Designing a minibinder against a site-specific integrase from Pseudomonadota

The chemical problem here is a surface of mixed character. Small and greasy side chains lie beside acidic ones, arginines sit close by, and a flexible stretch near the chain's end adds exposed backbone. A binder has to cover the greasy parts, pair its charges with the right partners and satisfy the polar groups. The target is a site-specific integrase from Pseudomonadota, perhaps one domain of it; such enzymes cut and rejoin DNA at particular sequences. Structures and outcomes alike are computed, not measured: each effect reported below rests on how a structure prediction model scores the interface.

Target sequence: MAVLLKNLPRFFAALAEEPNETIRDYILLSILTGARRSNLLAMKWEEISWERAEWRIHTTKNEDPQTVTLSEEAMVILERRRPSASSEYVFPGSGRTGHLVEPKKGWRRVLGDAEINNLRMHDLRRTLGSWQAKTGASLTIIGKSLNHKSLQATAIYARLDLDPVRESVEKATNAILTAAGLKQAD

Starting binder, 70 residues: DLLERFQRLIARRLLHGPNAPLTRDEVREKRAIFRAIRRARRGPGPEAEEEMREALDALERFDERLAAKR

The predicted pose of the binder on its target:
């Protein structure tokens, strides 16, 4: 966690430069959701509840369905990709699966541009999961997390008033983006 | 100030970045802008602040030109 937090401004600037939009959006959504790599690579448009701002995952290994709360920023990315979608997958690919495969070259390019060594995609997911556990487990955090609205609001967010789970996800997202210098702290 | 402006421009690119392909000249221009941002971040003092301001001006103009093409 600490290594990524120190380097977040460089990382996000490098990500903003990334020429492959699918890789850029995948990496950003990985940070914003904390979802497992295999689920996110295979994310489908039909799994998104636009009205509830939720992603419903029916994973195979545990066979328990999961619902991932989608932050304002995550929804903005998905809404931007939707009009040009030509595949059932949010992140399409040319291989047999039809979806993006682990973008090792793209990841190395972003790290090189950011001048960061030895950071893995798995480390990002673990970092956000730790933030979500802190914010989602504490009622005190939920009550204090309403200081700043997103720089960009959509009609979806106006309809999804804060509840304890959504507040926890938004707080974790805000904390990551603030540490990256992409959002103003309160 | 420059930090807030940097944050705003990077966030805008990440959330609303252009989806259109860039020409070879536009790729070269983008790369030069981001090199200048990286260089300016390494140095303290008024020279680095002026370099950052110039790079952010260039980034904003570049992104506005791309948006106008759409």

On the target, helices supply F12, A13, L15, A16, E17, R24, L28, E73, I77 and R80, while loops supply P19, E115, G181 and L182. The starting binder answers with two helices. On helix 1, I10 and L14 cover greasy surface around A13, A16 and L182, and L15 lies against E73 and I77. On helix 2, F34 rests on E17, R38 forms a salt bridge with E17, and R42 forms one with E115. Each candidate below is built on the parent sequence, meaning the best design so far.

The first candidate is F34K+R38Y, two substitutions on helix 2, and it scores far below the parent sequence, which is kept. Both original side chains meet the target's E17, F34 by packing and R38 by charge. The model settles on no reliable placement for the new pair, so the new contacts can't be read. Loss of R38's positive charge opposite an acid may contribute, but the two effects can't be separated.

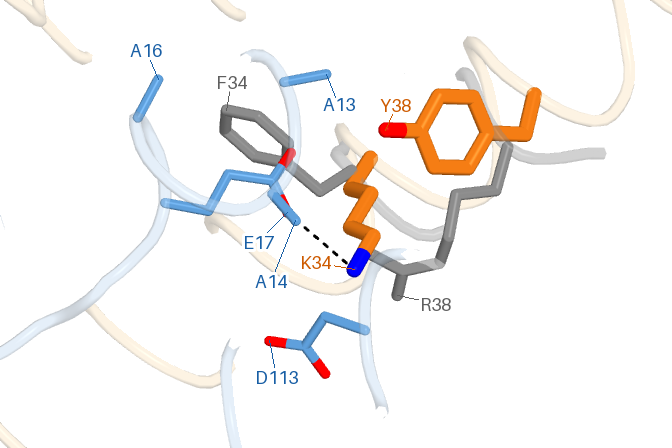
Close-up of F34K and R38Y with the target's A13, A14, A16, E17 and D113; the old side chains are gray, the new ones orange and the target's residues blue. The close-ups each come from a single predicted structure, whose polar contacts are dashed; the description keeps to bonds found in a majority of the models.

H16L+V27I pairs a substitution at the end of helix 1 with one on helix 2. It scores below the parent sequence, which stays in place. H16 only grazes the target's V76 and R80, and V27 has no lasting contact. The candidate's pose is again uncertain, and such thin contacts don't explain the drop.

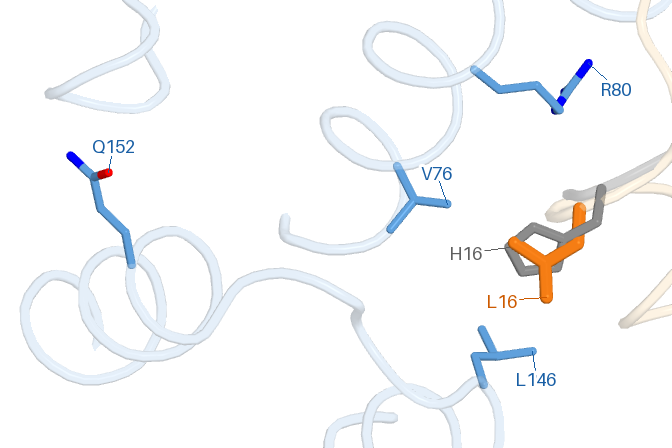
Close-up of H16L with the target's V76, R80, L146 and Q152.

Next comes R31H+F34Y, both on helix 2. This candidate lands far below the parent sequence and is not carried forward. R31 had brushed the target's E17, and F34 had packed against it. Tyrosine keeps the ring but adds a polar hydroxyl, which may suit this packed spot poorly; the change at R31 could matter as well, and the uncertain pose leaves the question open.

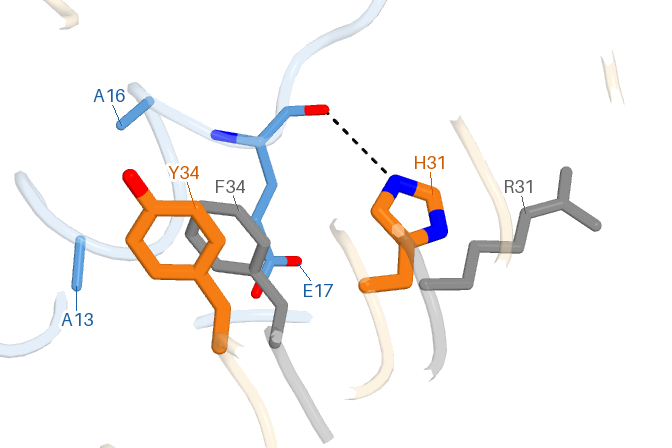
Close-up of F34Y and R31H with the target's A13, A16 and E17.

H16L is now made alone. It scores below the parent sequence, so nothing changes hands. The substitution is therefore enough to lower the score without V27I beside it. Why is less clear: H16 touches V76 and R80 only lightly, and the leucine version has no dependable pose to compare.

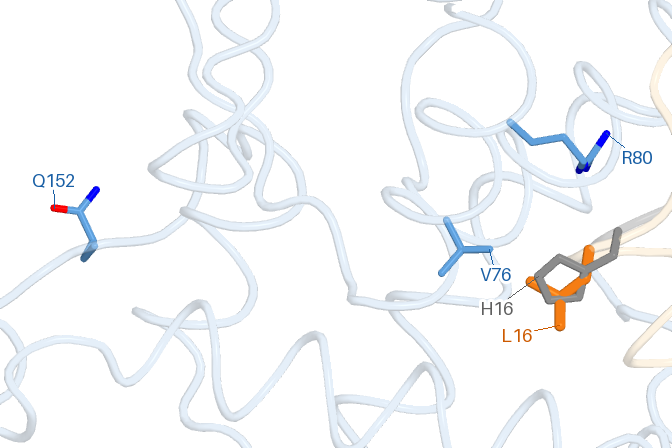
Close-up of H16L with the target's V76, R80 and Q152.

R41Y, on helix 2, scores far below the parent sequence, which remains the design to build on. R41 makes only glancing contact with the target's P9, R10 and A13. The size of the fall is out of proportion to those contacts, and without a confident pose for Y41 it goes unexplained.

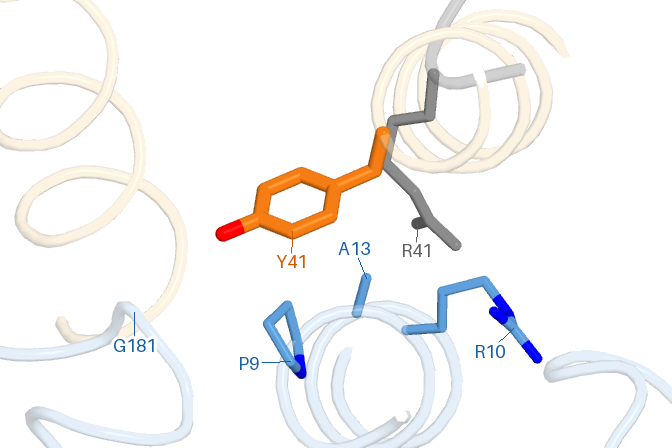
Close-up of R41Y with the target's P9, R10, A13 and G181.

R13Q+R38K changes one residue on each helix. It scores above the parent sequence and replaces it. Q13 still packs on the target's A16 but gives up the side-chain hydrogen bond to that residue's backbone. K38 keeps the salt bridge with E17 and adds one with D113, plus a hydrogen bond to D113's backbone. Pairing one positive charge with two acids is a plausible source of the gain, though R13Q was not tested apart. Nearby, N19 now hydrogen-bonds to the backbone of R80, and V27 packs on P19.

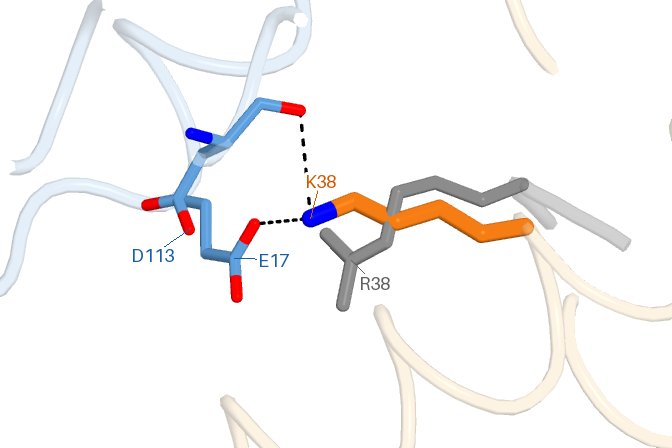
Close-up of R38K with the target's E17 and D113.

V27I, on helix 2, scores level with the parent sequence, which is retained. Valine and isoleucine both pack on the target's P19. The extra carbon seems to add little at this spot.

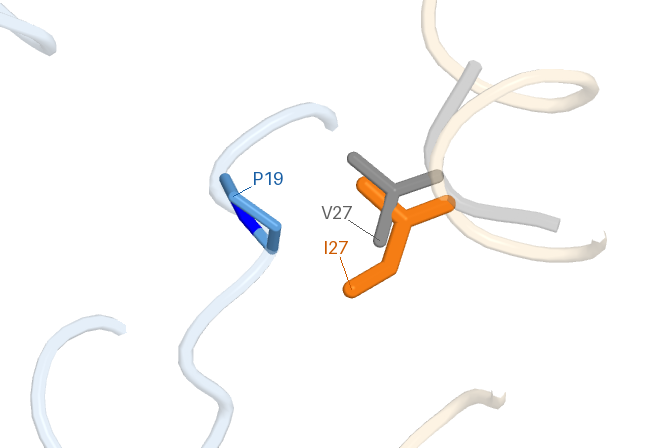
Close-up of V27I with the target's P19.

N19Q+R31G alters the loop between the helices and a position on helix 2. The candidate scores below the parent sequence and is set aside. N19 had hydrogen-bonded to R80, both backbone and side chain, and packed on R80 and R81; Q19 packs only on R81. R31 had formed salt bridges with E17 and D113, despite lying near the like-charged R109, whereas G31 merely skims E17. Lost polar and charged contacts fit the result, without showing which position costs more.

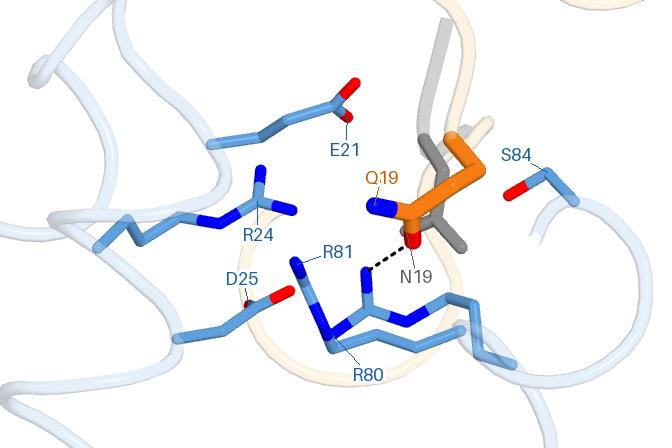
Close-up of N19Q with the target's E21, R24, D25, R80, R81 and S84.

F6W+V27I joins a substitution on helix 1 to one on helix 2. It scores above the parent sequence and becomes the new parent. F6 had just brushed the target's A13, while W6 packs on it; I27 sits on P19 as V27 did. Since V27I alone left the score level, the larger aromatic surface of W6 is the likelier contributor, although the two may act together.

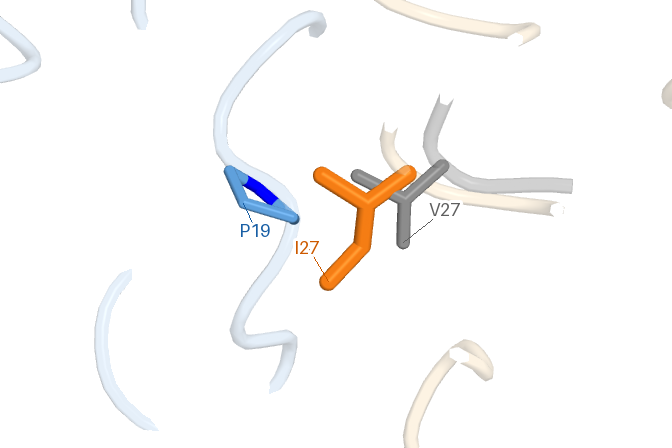
Close-up of V27I with the target's P19.

L22V+I27V touches the loop and helix 2, the second substitution restoring the original valine. It scores below the parent sequence, which is kept. L22 had packed on the target's P19, and the shorter V22 has no lasting contact; V27 still packs there. The backbone of P18 also loses its hydrogen bond to R24. Reduced greasy contact from L22V may explain the drop, but the pair was not split.

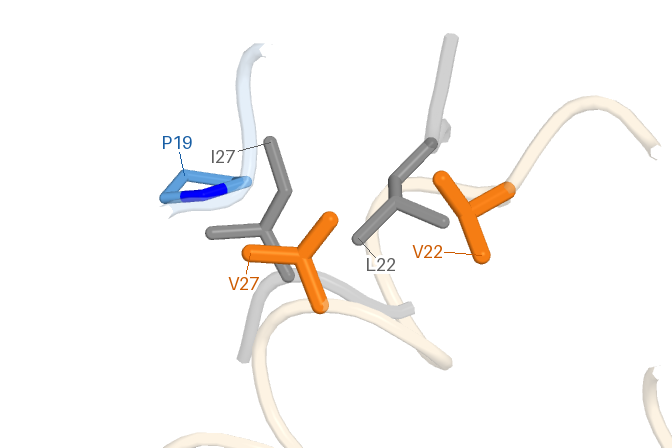
Close-up of I27V and L22V with the target's P19.

I10R+R42S alters both helices. Its score falls far below the parent sequence, so the design is not adopted. The arginine at binder position 10 still packs on A13 and L182 and hydrogen-bonds to the backbones of A180 and G181, but contact with A16 goes. S42 cannot replace the salt bridge R42 made with E115; K38 turns to E115 and leaves E17. One lost positive charge among these acids is a reasonable partial cause, with the share due to I10R unknown.

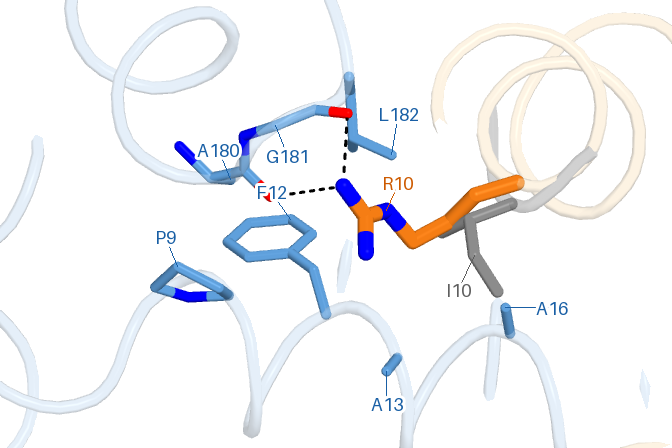
Close-up of I10R with the target's P9, F12, A13, A16, A180, G181 and L182.

A11V is a single substitution on helix 1. It scores above the parent sequence and takes its place. Alanine and valine both pack on the target's L182, so the kind of contact is unchanged. Valine's larger greasy side chain probably covers that leucine better.

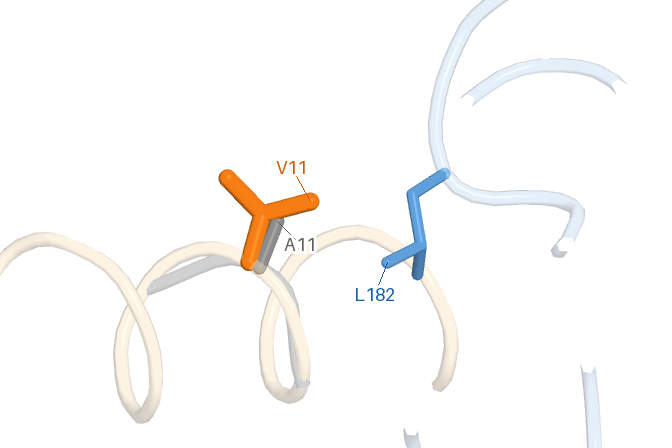
Close-up of A11V with the target's L182.

Q7N, near the start of helix 1, scores below the parent sequence, which stands. Q7 packs on the target's G181 and hydrogen-bonds to its backbone through its side chain; N7 has no lasting contact. Asparagine carries the same amide on a shorter chain, so reach is the likely difference. I10 gains contact with A16, while L14's backbone loses its hydrogen bond to R80.

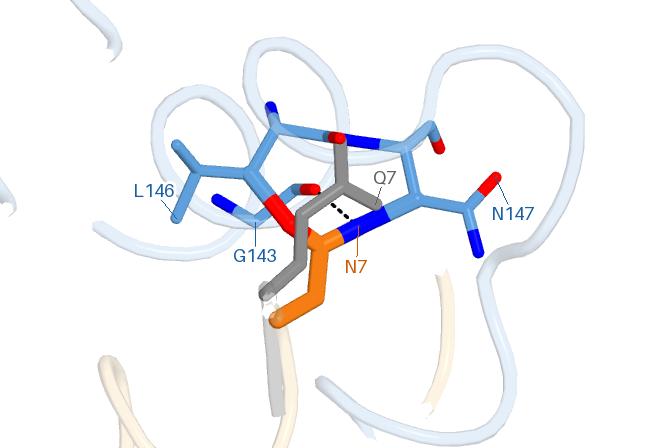
Close-up of Q7N with the target's G143, L146 and N147, the old binder laid onto the new pose.

F34H, on helix 2, scores far below the parent sequence and is dropped. F34 packs on the target's A16 and E17, whereas H34 keeps only E17, and K38 loses its salt bridge with E17. Histidine is smaller and more polar than phenylalanine, which plausibly weakens the greasy contact.

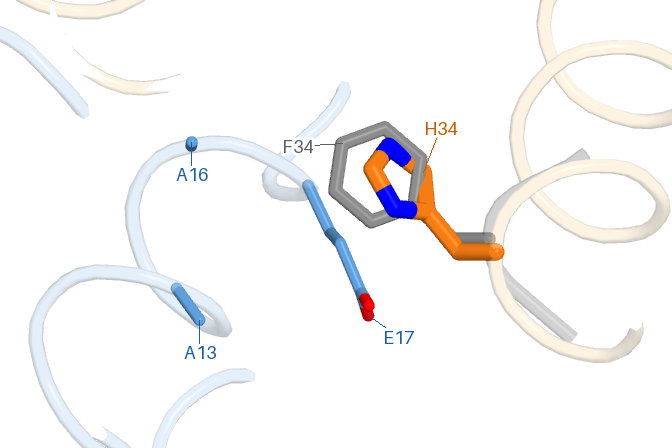
Close-up of F34H with the target's A13, A16 and E17.

H16L returns, this time on the improved background. The candidate scores below the parent sequence, which is left unchanged. L16 packs on the target's V165 instead of grazing V76 and R80, W6 and I10 both reach L146, and I10 also meets A16. These added greasy contacts would suggest a gain, so the contacts don't explain the lower score.

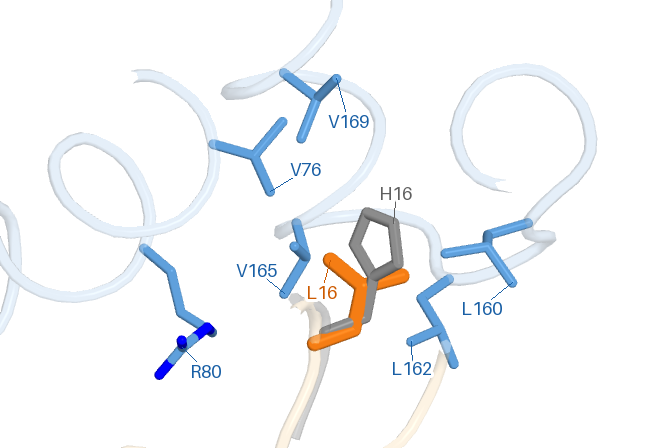
Close-up of H16L with the target's V76, R80, L160, L162, V165 and V169, the old binder laid onto the new pose.

E4Q+R42Y places one substitution on each helix. It scores below the parent sequence and is not taken up. E4 has no lasting contact, and Q4 only brushes Q184. R42 gives up its salt bridge with E115, and Y42 packs on the target's own R10 instead. An uncharged ring cannot pair with an acid, which may account for the loss, though E4Q is not excluded.

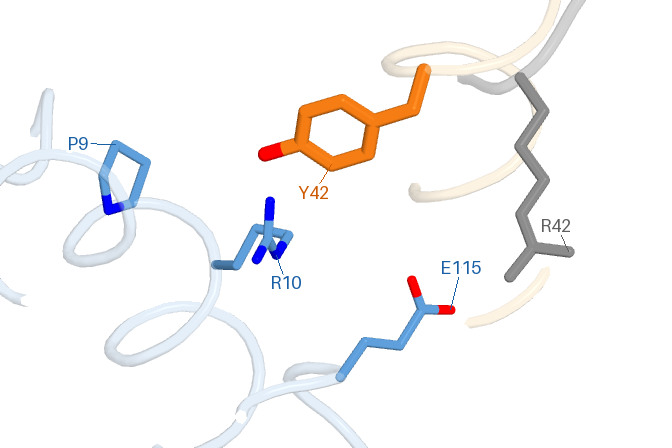
Close-up of R42Y with the target's P9, R10 and E115.

The best design overall is thus the one that took up A11V. It differs from the start by F6W, A11V, R13Q, V27I and R38K, and it scores far above it, with a confidently predicted interface.

Final binder: DLLERWQRLIVRQLLHGPNAPLTRDEIREKRAIFRAIKRARRGPGPEAEEEMREALDALERFDERLAAKR

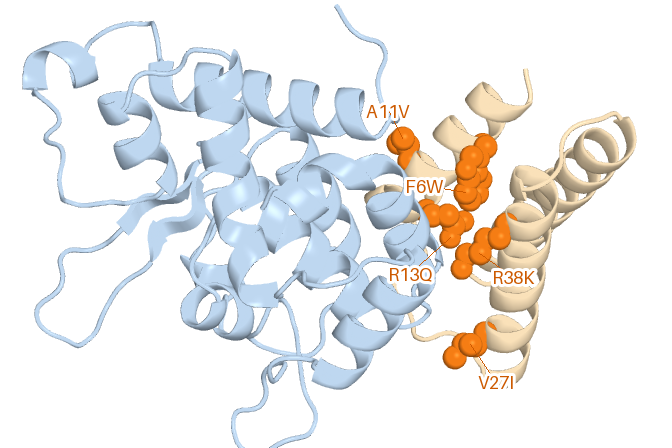
The whole final complex, with the target pale blue, the binder pale orange and the side chains that differ from the start shown as orange spheres.

What the predictions favor is a greasy helix 1 and a positively charged helix 2 with one aromatic anchor. On helix 1, position 11 favors valine over alanine against L182, and tryptophan at position 6 probably helps against A13. I10 is best left greasy, though arginine there was tried only alongside R42S. L14 and L15 cover much of the greasy surface but were never varied. Q7 needs its full length to reach G181, and H16 is better not made leucine, for reasons the contacts leave open.

On helix 2, phenylalanine at position 34 is the clearest requirement: lysine, tyrosine and histidine all score far lower, histidine as a lone change. Positive charge suits positions 31, 38 and 42, which face E17, D113 and E115; the losses there all came in pairs, so each residue's share is uncertain. R41 also matters, despite its faint contacts. Position 27 accepts valine or isoleucine against P19. In the loop, N19 and L22 are safer kept, on evidence from paired changes only. The things to avoid are polar replacements for F34, uncharged ones opposite the acids, and a shorter side chain at Q7.